# Fitting a minibinder to Entamoeba nuclear transport factor 2

A binder at this site on nuclear transport factor 2 from Entamoeba faced two kinds of chemistry side by side. Aromatic rings offered a surface for hydrophobic burial, while the glutamines and asparagines around them needed hydrogen-bond partners to replace any water displaced.

Target sequence: MSQEQLIQFATQFVNVFYNAFDTNKANLANFFQQMSTLTFETSTVQGQQAVLEKIQSLPFSSTKHVVSVIDAQQIPSNGVTMVLIKVIGKLSIDNENPHLFTETFVLAQNNGNWFVLNDIMRLADI

Starting minibinder, 65 residues: SLEELKREIAALKTVEERKEMLQKAKDAGMSREDLVKGQQFIVKISAGTITINDIFDLVMIAQSD

A model of the two together, with the target as the first chain:
Amino acid sequence: MSQEQLIQFATQFVNVFYNAFDTNKANLANFFQQMSTLTFETSTVQGQQAVLEKIQSLPFSSTKHVVSVIDAQQIPSNGVTMVLIKVIGKLSIDNENPHLFTETFVLAQNNGNWFVLNDIMRLADI
Amino acid sequence: SLEELKREIAALKTVEERKEMLQKAKDAGMSREDLVKGQQFIVKISAGTITINDIFDLVMIAQSD
């Protein structure tokens, strides 16, 4: 995969992910599998259902992600590509002033199917 | 330029923006096969059935000229 393809893949993934998060969190179910791990602030959960339940249980009436920076690296794993993605942006919760956030994704493949292996999200306001 | 195209693709966030880009691609003579794939992608986003494989496949099409 070329560097251009890598950045476009990461960018489109991030845009689709946040559009689903901000409009209908149930649509994120397709992105996670049983081995997926989410850390949201201080809470870590594992498994597709646990991840979706965590996201859906967040006490947010509305959210809007505005992405500022996307970085991506290709990680080789037993001849199968994984993709590391770092996002920096601003997150508005309940139409309030935006918070600075960072989020890290690892995309992996299971039998040729891409999924989010790891997701680490942190509000980074100062 | 390539950098301009990258910025345009990276800016696509909504279904409406993707529909507009697909119309521009149709007007620019994109193949019928690729237009069908682009439309299916939009439908899957709206229906909530989009997968990361769909995203990968769309990116590979856009880069495969």

All structures here, and every gain, loss or tie, came from computation rather than measurement. Each variant carried one binder mutation and was compared with the template, the best design up to that point.

## Around the target's first helix

R18K changed an arginine in binder helix 2 that hydrogen-bonded to target Q12. The variant ranked worse than the template. Lysine only grazed Q12, which suggested that positive charge alone could not replace the reach and hydrogen-bonding geometry of the guanidinium group.

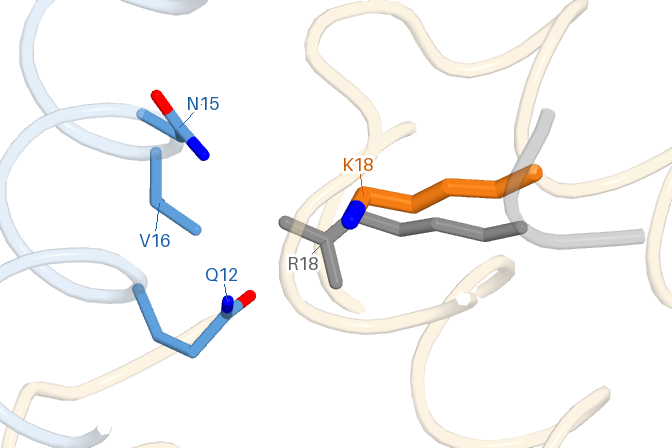
R18K is shown near target Q12, N15 and V16, with the old side chain gray, the new one orange and target residues blue. Here and below, any dashes link polar atoms that lie close in one sampled model; some don't hold up in repeat predictions, and the text doesn't count them.

V59L enlarged a valine in binder helix 4 that nestled against target Q5, Q8, F9 and Q12. This was predicted to weaken binding greatly. No reliable placement of the binder emerged, so its contacts could not be read, but the space may have been too tight for leucine.

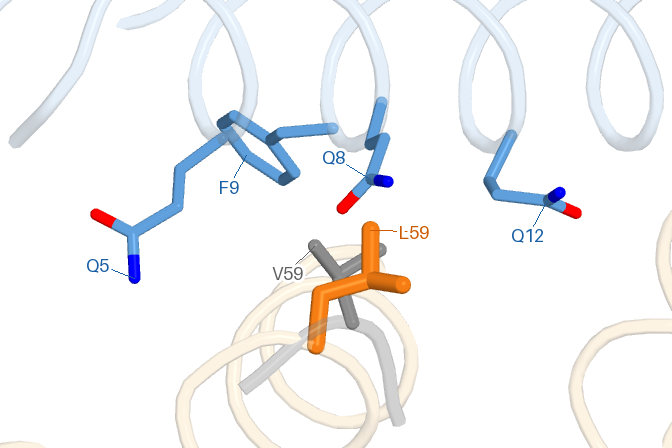
V59L is shown with target Q5, Q8, F9 and Q12.

## Side chains at the margin

In binder helix 3, F41K replaced a phenylalanine that just brushed target V16. The variant scored level with the template. Lysine found no lasting partner and the binder shifted: its N53 gained a hydrogen bond to target N113, while its G48 lost a backbone hydrogen bond to target N30. These changes may have offset each other.

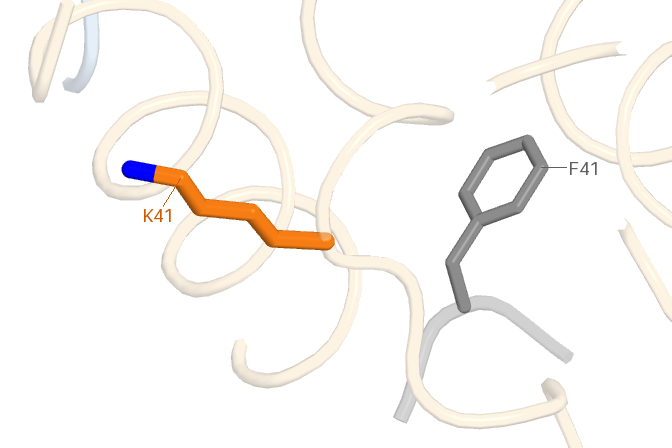
F41K is shown with the old binder laid onto the new pose and no target residue near enough to draw.

K13R altered a binder loop lysine lying at the fringe of target N15, N19 and V67. The predicted effect was negative. Arginine skimmed target N19, D22, T23 and K64 without forming a salt bridge to D22. Such faint contacts did not explain the loss.

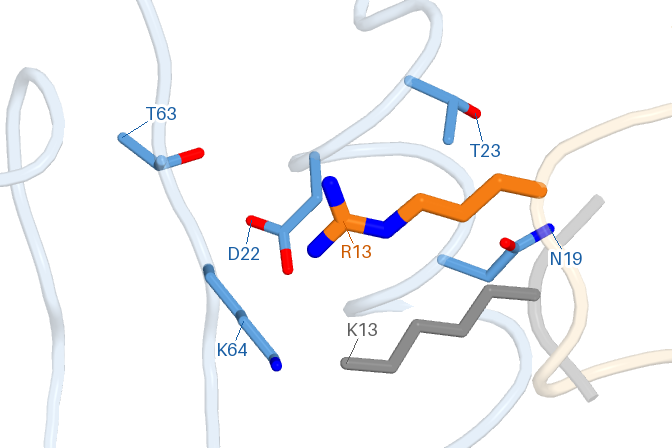
K13R is shown near target N19, D22, T23, T63 and K64, with the old binder laid onto the new pose.

F41I put a branched aliphatic side chain in place of the binder ring beside target V16. It scored below the template. Isoleucine made no consistent target contact, but neither had lysine, so losing the touch on V16 was not a sufficient explanation.

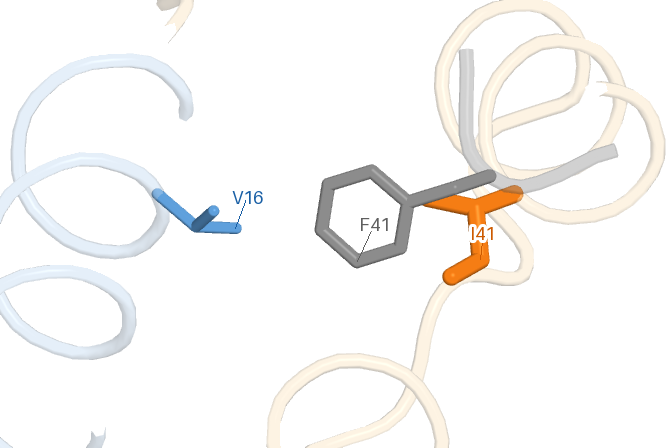
F41I is shown with target V16.

## Helix 4 and its polar surroundings

V59T kept the shape of the binder valine that met target Q5, Q8, F9 and Q12, but exchanged a methyl for a hydroxyl. The variant was expected to be a weaker binder. Threonine retained only Q8 and F9, although binder Q63 gained a hydrogen bond to target Q5. Together with leucine, it suggested that this position needed a side chain both compact and nonpolar.

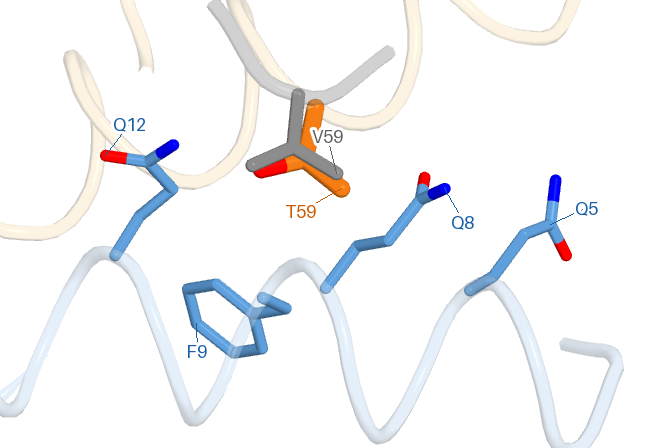
V59T is shown with target Q5, Q8, F9 and Q12.

One turn along helix 4, Q63E gave a negative charge to a glutamine resting against target E4 and Q5. It ranked worse. Glutamate hydrogen-bonded to Q5 but no longer contacted E4, and binder V59 lost target Q12. Repulsion from E4 plausibly outweighed the new bond.

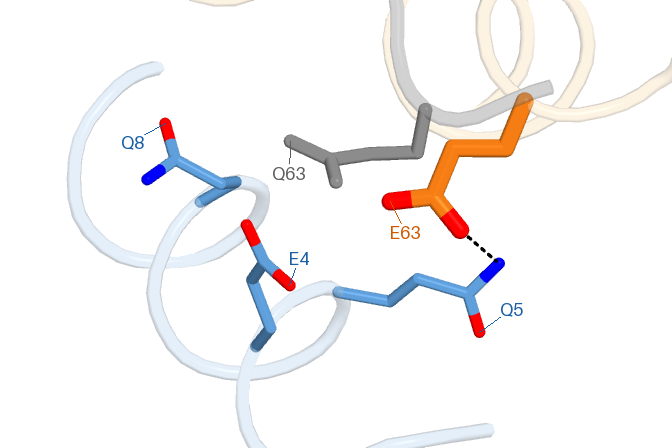
Q63E is shown with target E4, Q5 and Q8.

K13E reversed the charge of the binder loop lysine near target N15, N19 and V67. This was predicted to weaken binding. Glutamate merely grazed N15, and the backbone bond from binder G48 to target N30 disappeared. Since arginine had also fared worse, charge alone could not account for the preference for lysine.

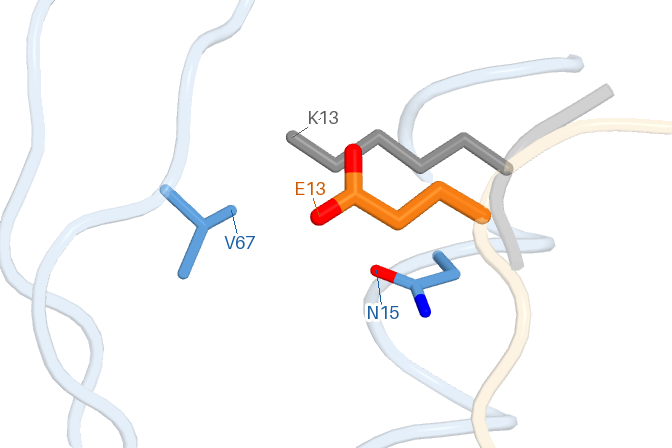
K13E is shown with target N15 and V67.

M60Y placed an aromatic ring in helix 4 where methionine lay against target M1 and Q5. The variant scored below the template. Tyrosine lost M1 and kept only a slight touch on Q5, perhaps because a rigid ring could not follow the surface as a flexible chain did.

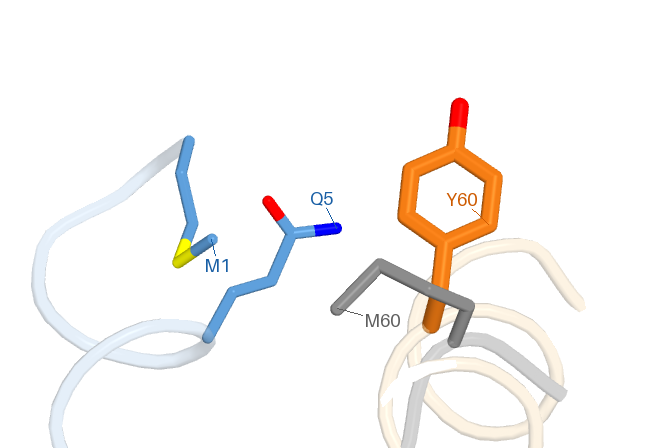
M60Y is shown with target M1 and Q5.

N53K replaced a helix 4 asparagine that hydrogen-bonded to the backbone of target G112 and W114 and leaned against N113 and W114. The predicted effect was neutral. Lysine kept only glancing contact with these residues. The contacts did not explain why losing the bonds cost so little, though a flexible side chain may have been easy to accommodate.

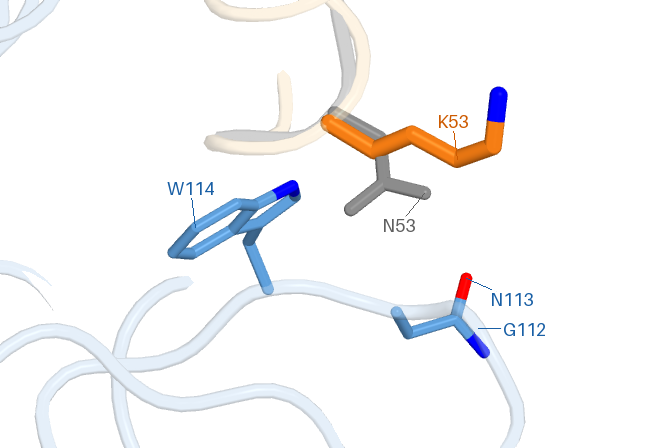
N53K is shown with target G112, N113 and W114.

## The loops and flanking helices

L12E changed a binder loop leucine whose backbone hydrogen-bonded to target N15. The variant ranked worse. Glutamate had no persistent target contact, the binder moved, and its G48 lost the bond to target N30. Because either residue could offer the same backbone, leucine had probably helped hold the loop in position.

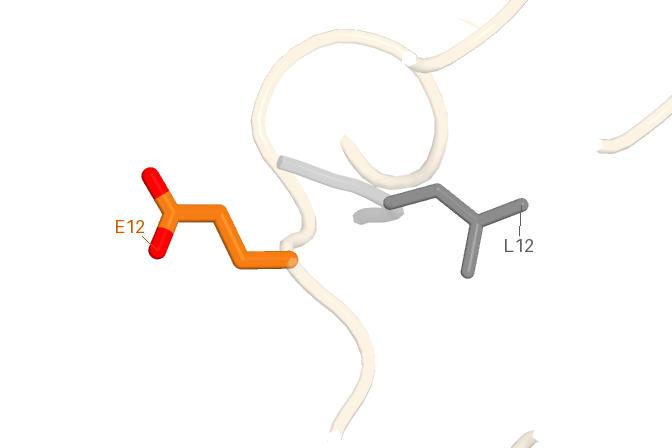
L12E is shown with the old binder laid onto the new pose and no target residue near enough to draw.

F41L substituted leucine for the helix 3 phenylalanine at the edge of target V16. Its predicted effect was negative. Leucine held no regular target contact, and the bond between binder G48 and target N30 was again absent. Lysine at position 41 had lost the same things without penalty, so the contacts left this position unexplained.

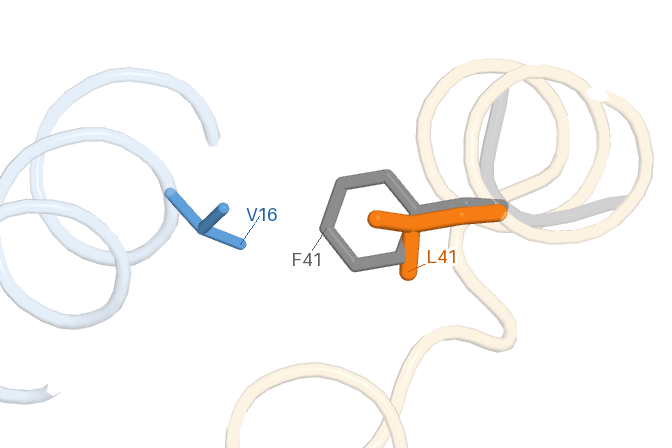
F41L is shown with target V16.

In binder helix 1, K6Q neutralized a lysine that lightly touched target Q8. The variant was expected to be a weaker binder. Glutamine brushed target Q12 instead, and binder E3 moved against Q8 and hydrogen-bonded to it. The cause was unclear, but an added hydrogen bond evidently did not guarantee a better prediction.

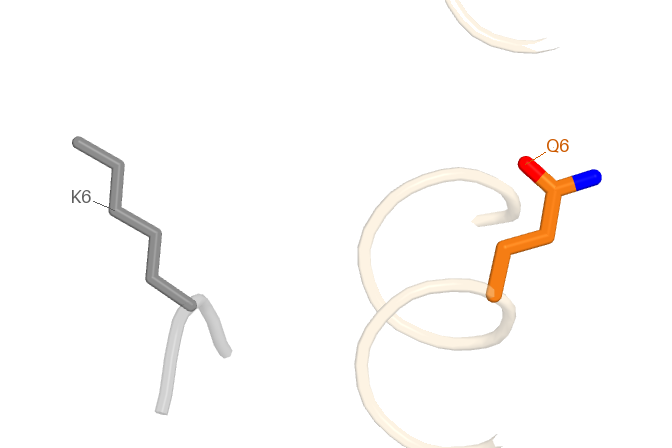
K6Q is shown with the old binder laid onto the new pose and no target residue near enough to draw.

G48D added an acidic side chain to the binder loop glycine whose backbone bonded to target N30. It scored far above the template and became the new one. Aspartate itself only grazed target N27, but the binder settled into a different position. Binder R32 formed a salt bridge with target E4, and binder Q39 and N53 gained hydrogen bonds to target Q8 and N113, respectively.

In exchange, the N30 bond went, and binder I52, I55 and V59 lost contact with target L107, F13 and Q12, respectively. The benefit was probably indirect: replacing glycine may have favored a loop shape that brought helix 3 into play.

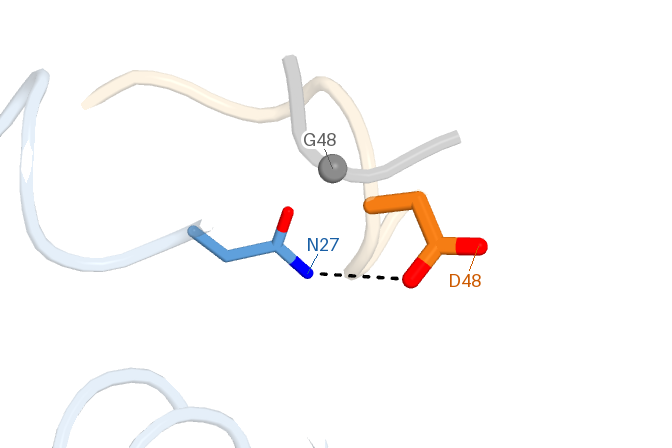
G48D is shown with target N27.

## The hydrophobic face and neighboring helix 3

On the G48D template, F56S removed a helix 4 ring that rested against target M1, F9 and W114. The ranking was essentially unchanged. Serine kept only F9, while binder Q63 gained a hydrogen bond to target E4. That bond may have compensated, or the ring may have contributed less than its size implied.

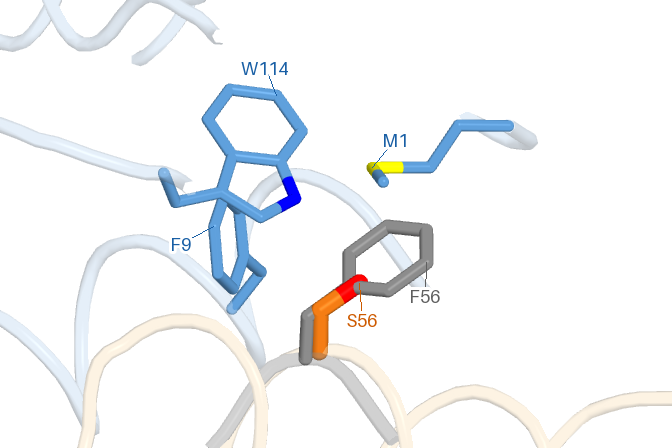
F56S is shown with target M1, F9 and W114.

S64A removed the hydroxyl from a serine just beyond binder helix 4, in marginal contact with target Q5. No real change in binding was predicted. Alanine touched Q5 just as lightly, suggesting that the hydroxyl had done little at the interface.

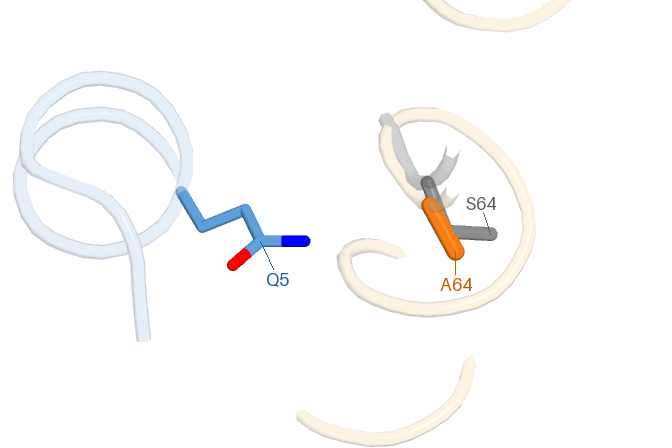
S64A is shown with target Q5.

N53Y replaced the binder asparagine that now hydrogen-bonded to target N113 as well as to the backbone of G112 and W114. The variant ranked far worse, and no trustworthy arrangement of the complex was found. Lysine had been tolerated on the earlier template, so lost hydrogen bonds were unlikely to be the whole reason. The rigid ring may not have fitted, or the shifted binder may have depended more on this position.

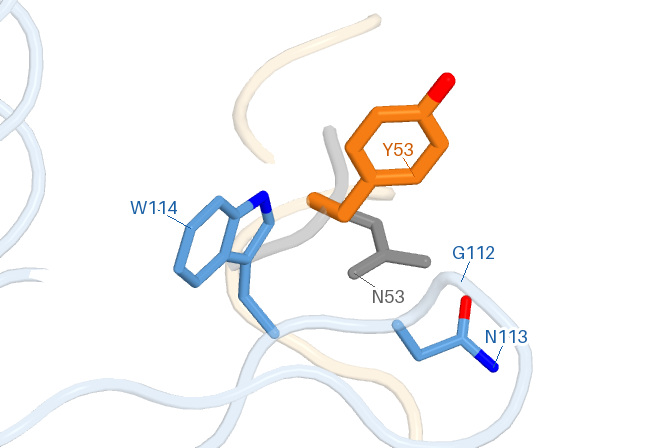
N53Y is shown with target G112, N113 and W114.

I52L moved the branch point of a helix 4 side chain seated among target F9, F13, F31, W114 and F115. It scored about the same as the template. Leucine kept those partners and also reached target L107, while binder V59 lost target F9. This aromatic pocket apparently accepted either aliphatic shape.

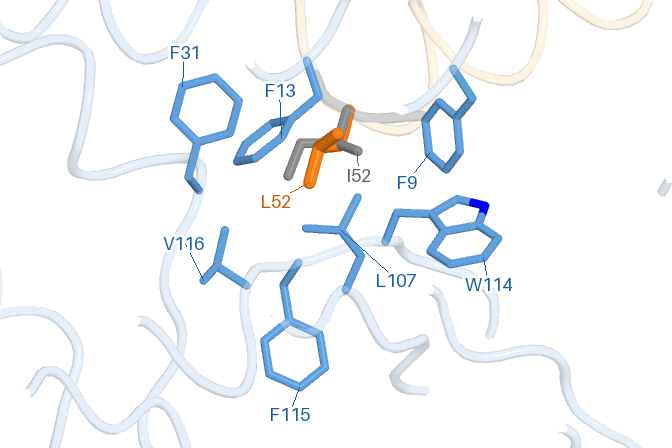
I52L is shown with target F9, F13, F31, L107, W114, F115 and V116.

Q40E turned a helix 3 glutamine, in faint contact with target Q8 and Q12, into an acid. This was predicted to strengthen binding, and the mutation was kept. Glutamate hydrogen-bonded to Q8, probably because a carboxylate was a better acceptor for that amide. Whereas Q63E had put a charge beside acidic target E4, this one faced a neutral partner.

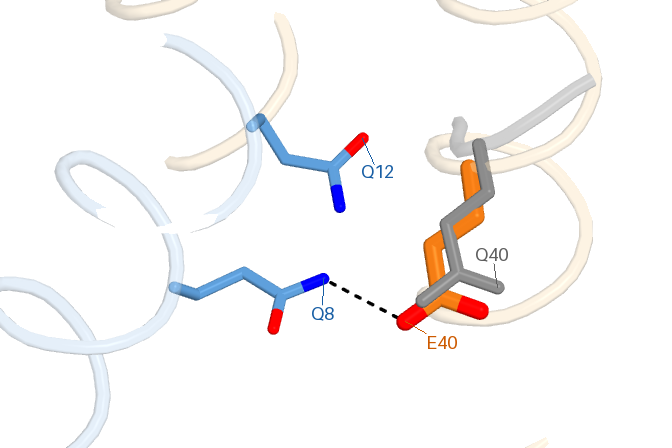
Q40E is shown with target Q8 and Q12.

## What the target asked of a binder

The best design was Q40E/G48D, which ranked far better than the start and had a confidently predicted interface.

Final sequence: SLEELKREIAALKTVEERKEMLQKAKDAGMSREDLVKGQEFIVKISADTITINDIFDLVMIAQSD

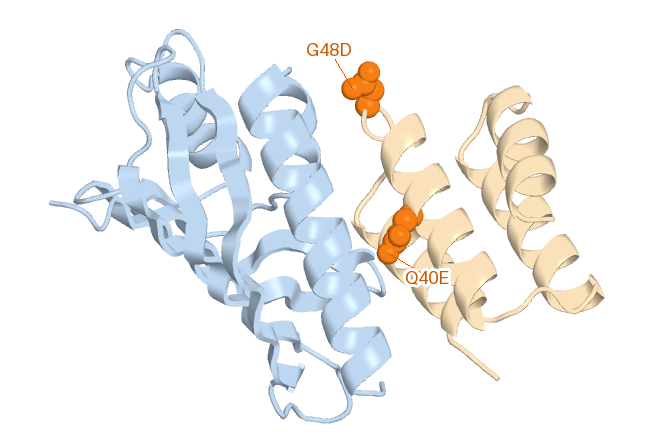
The whole final complex is shown with the target pale blue, the binder pale orange and the mutated side chains, Q40E/G48D, as orange spheres.

The predictions favored a hydrophobic face on binder helix 4. Position 52 suited isoleucine or leucine in the target's aromatic pocket, supported by I55 against target F9, Q12 and V16 and by loop residue I50 against V16. Position 59 preferred compact, nonpolar valine, and position 60 preferred methionine to tyrosine. The ring at position 56 appeared dispensable.

Around that face, the favored design matched polar partners: binder R32 with target E4, binder Q39 with target Q8 and Q12, and binder E40 with target Q8. Binder N53 bonded to the target's G112–W114 segment, and neutral binder Q63 lay beside target E4 and Q5. Aspartate at loop position 48 gave the largest predicted gain, apparently by repositioning the binder.

The predictions argued most strongly against leucine at binder position 59 and tyrosine at 53. They also disfavored threonine at 59, an acid at 63 and, on the starting template, isoleucine or leucine at 41 and each substitution tried at K6, L12, K13 and R18.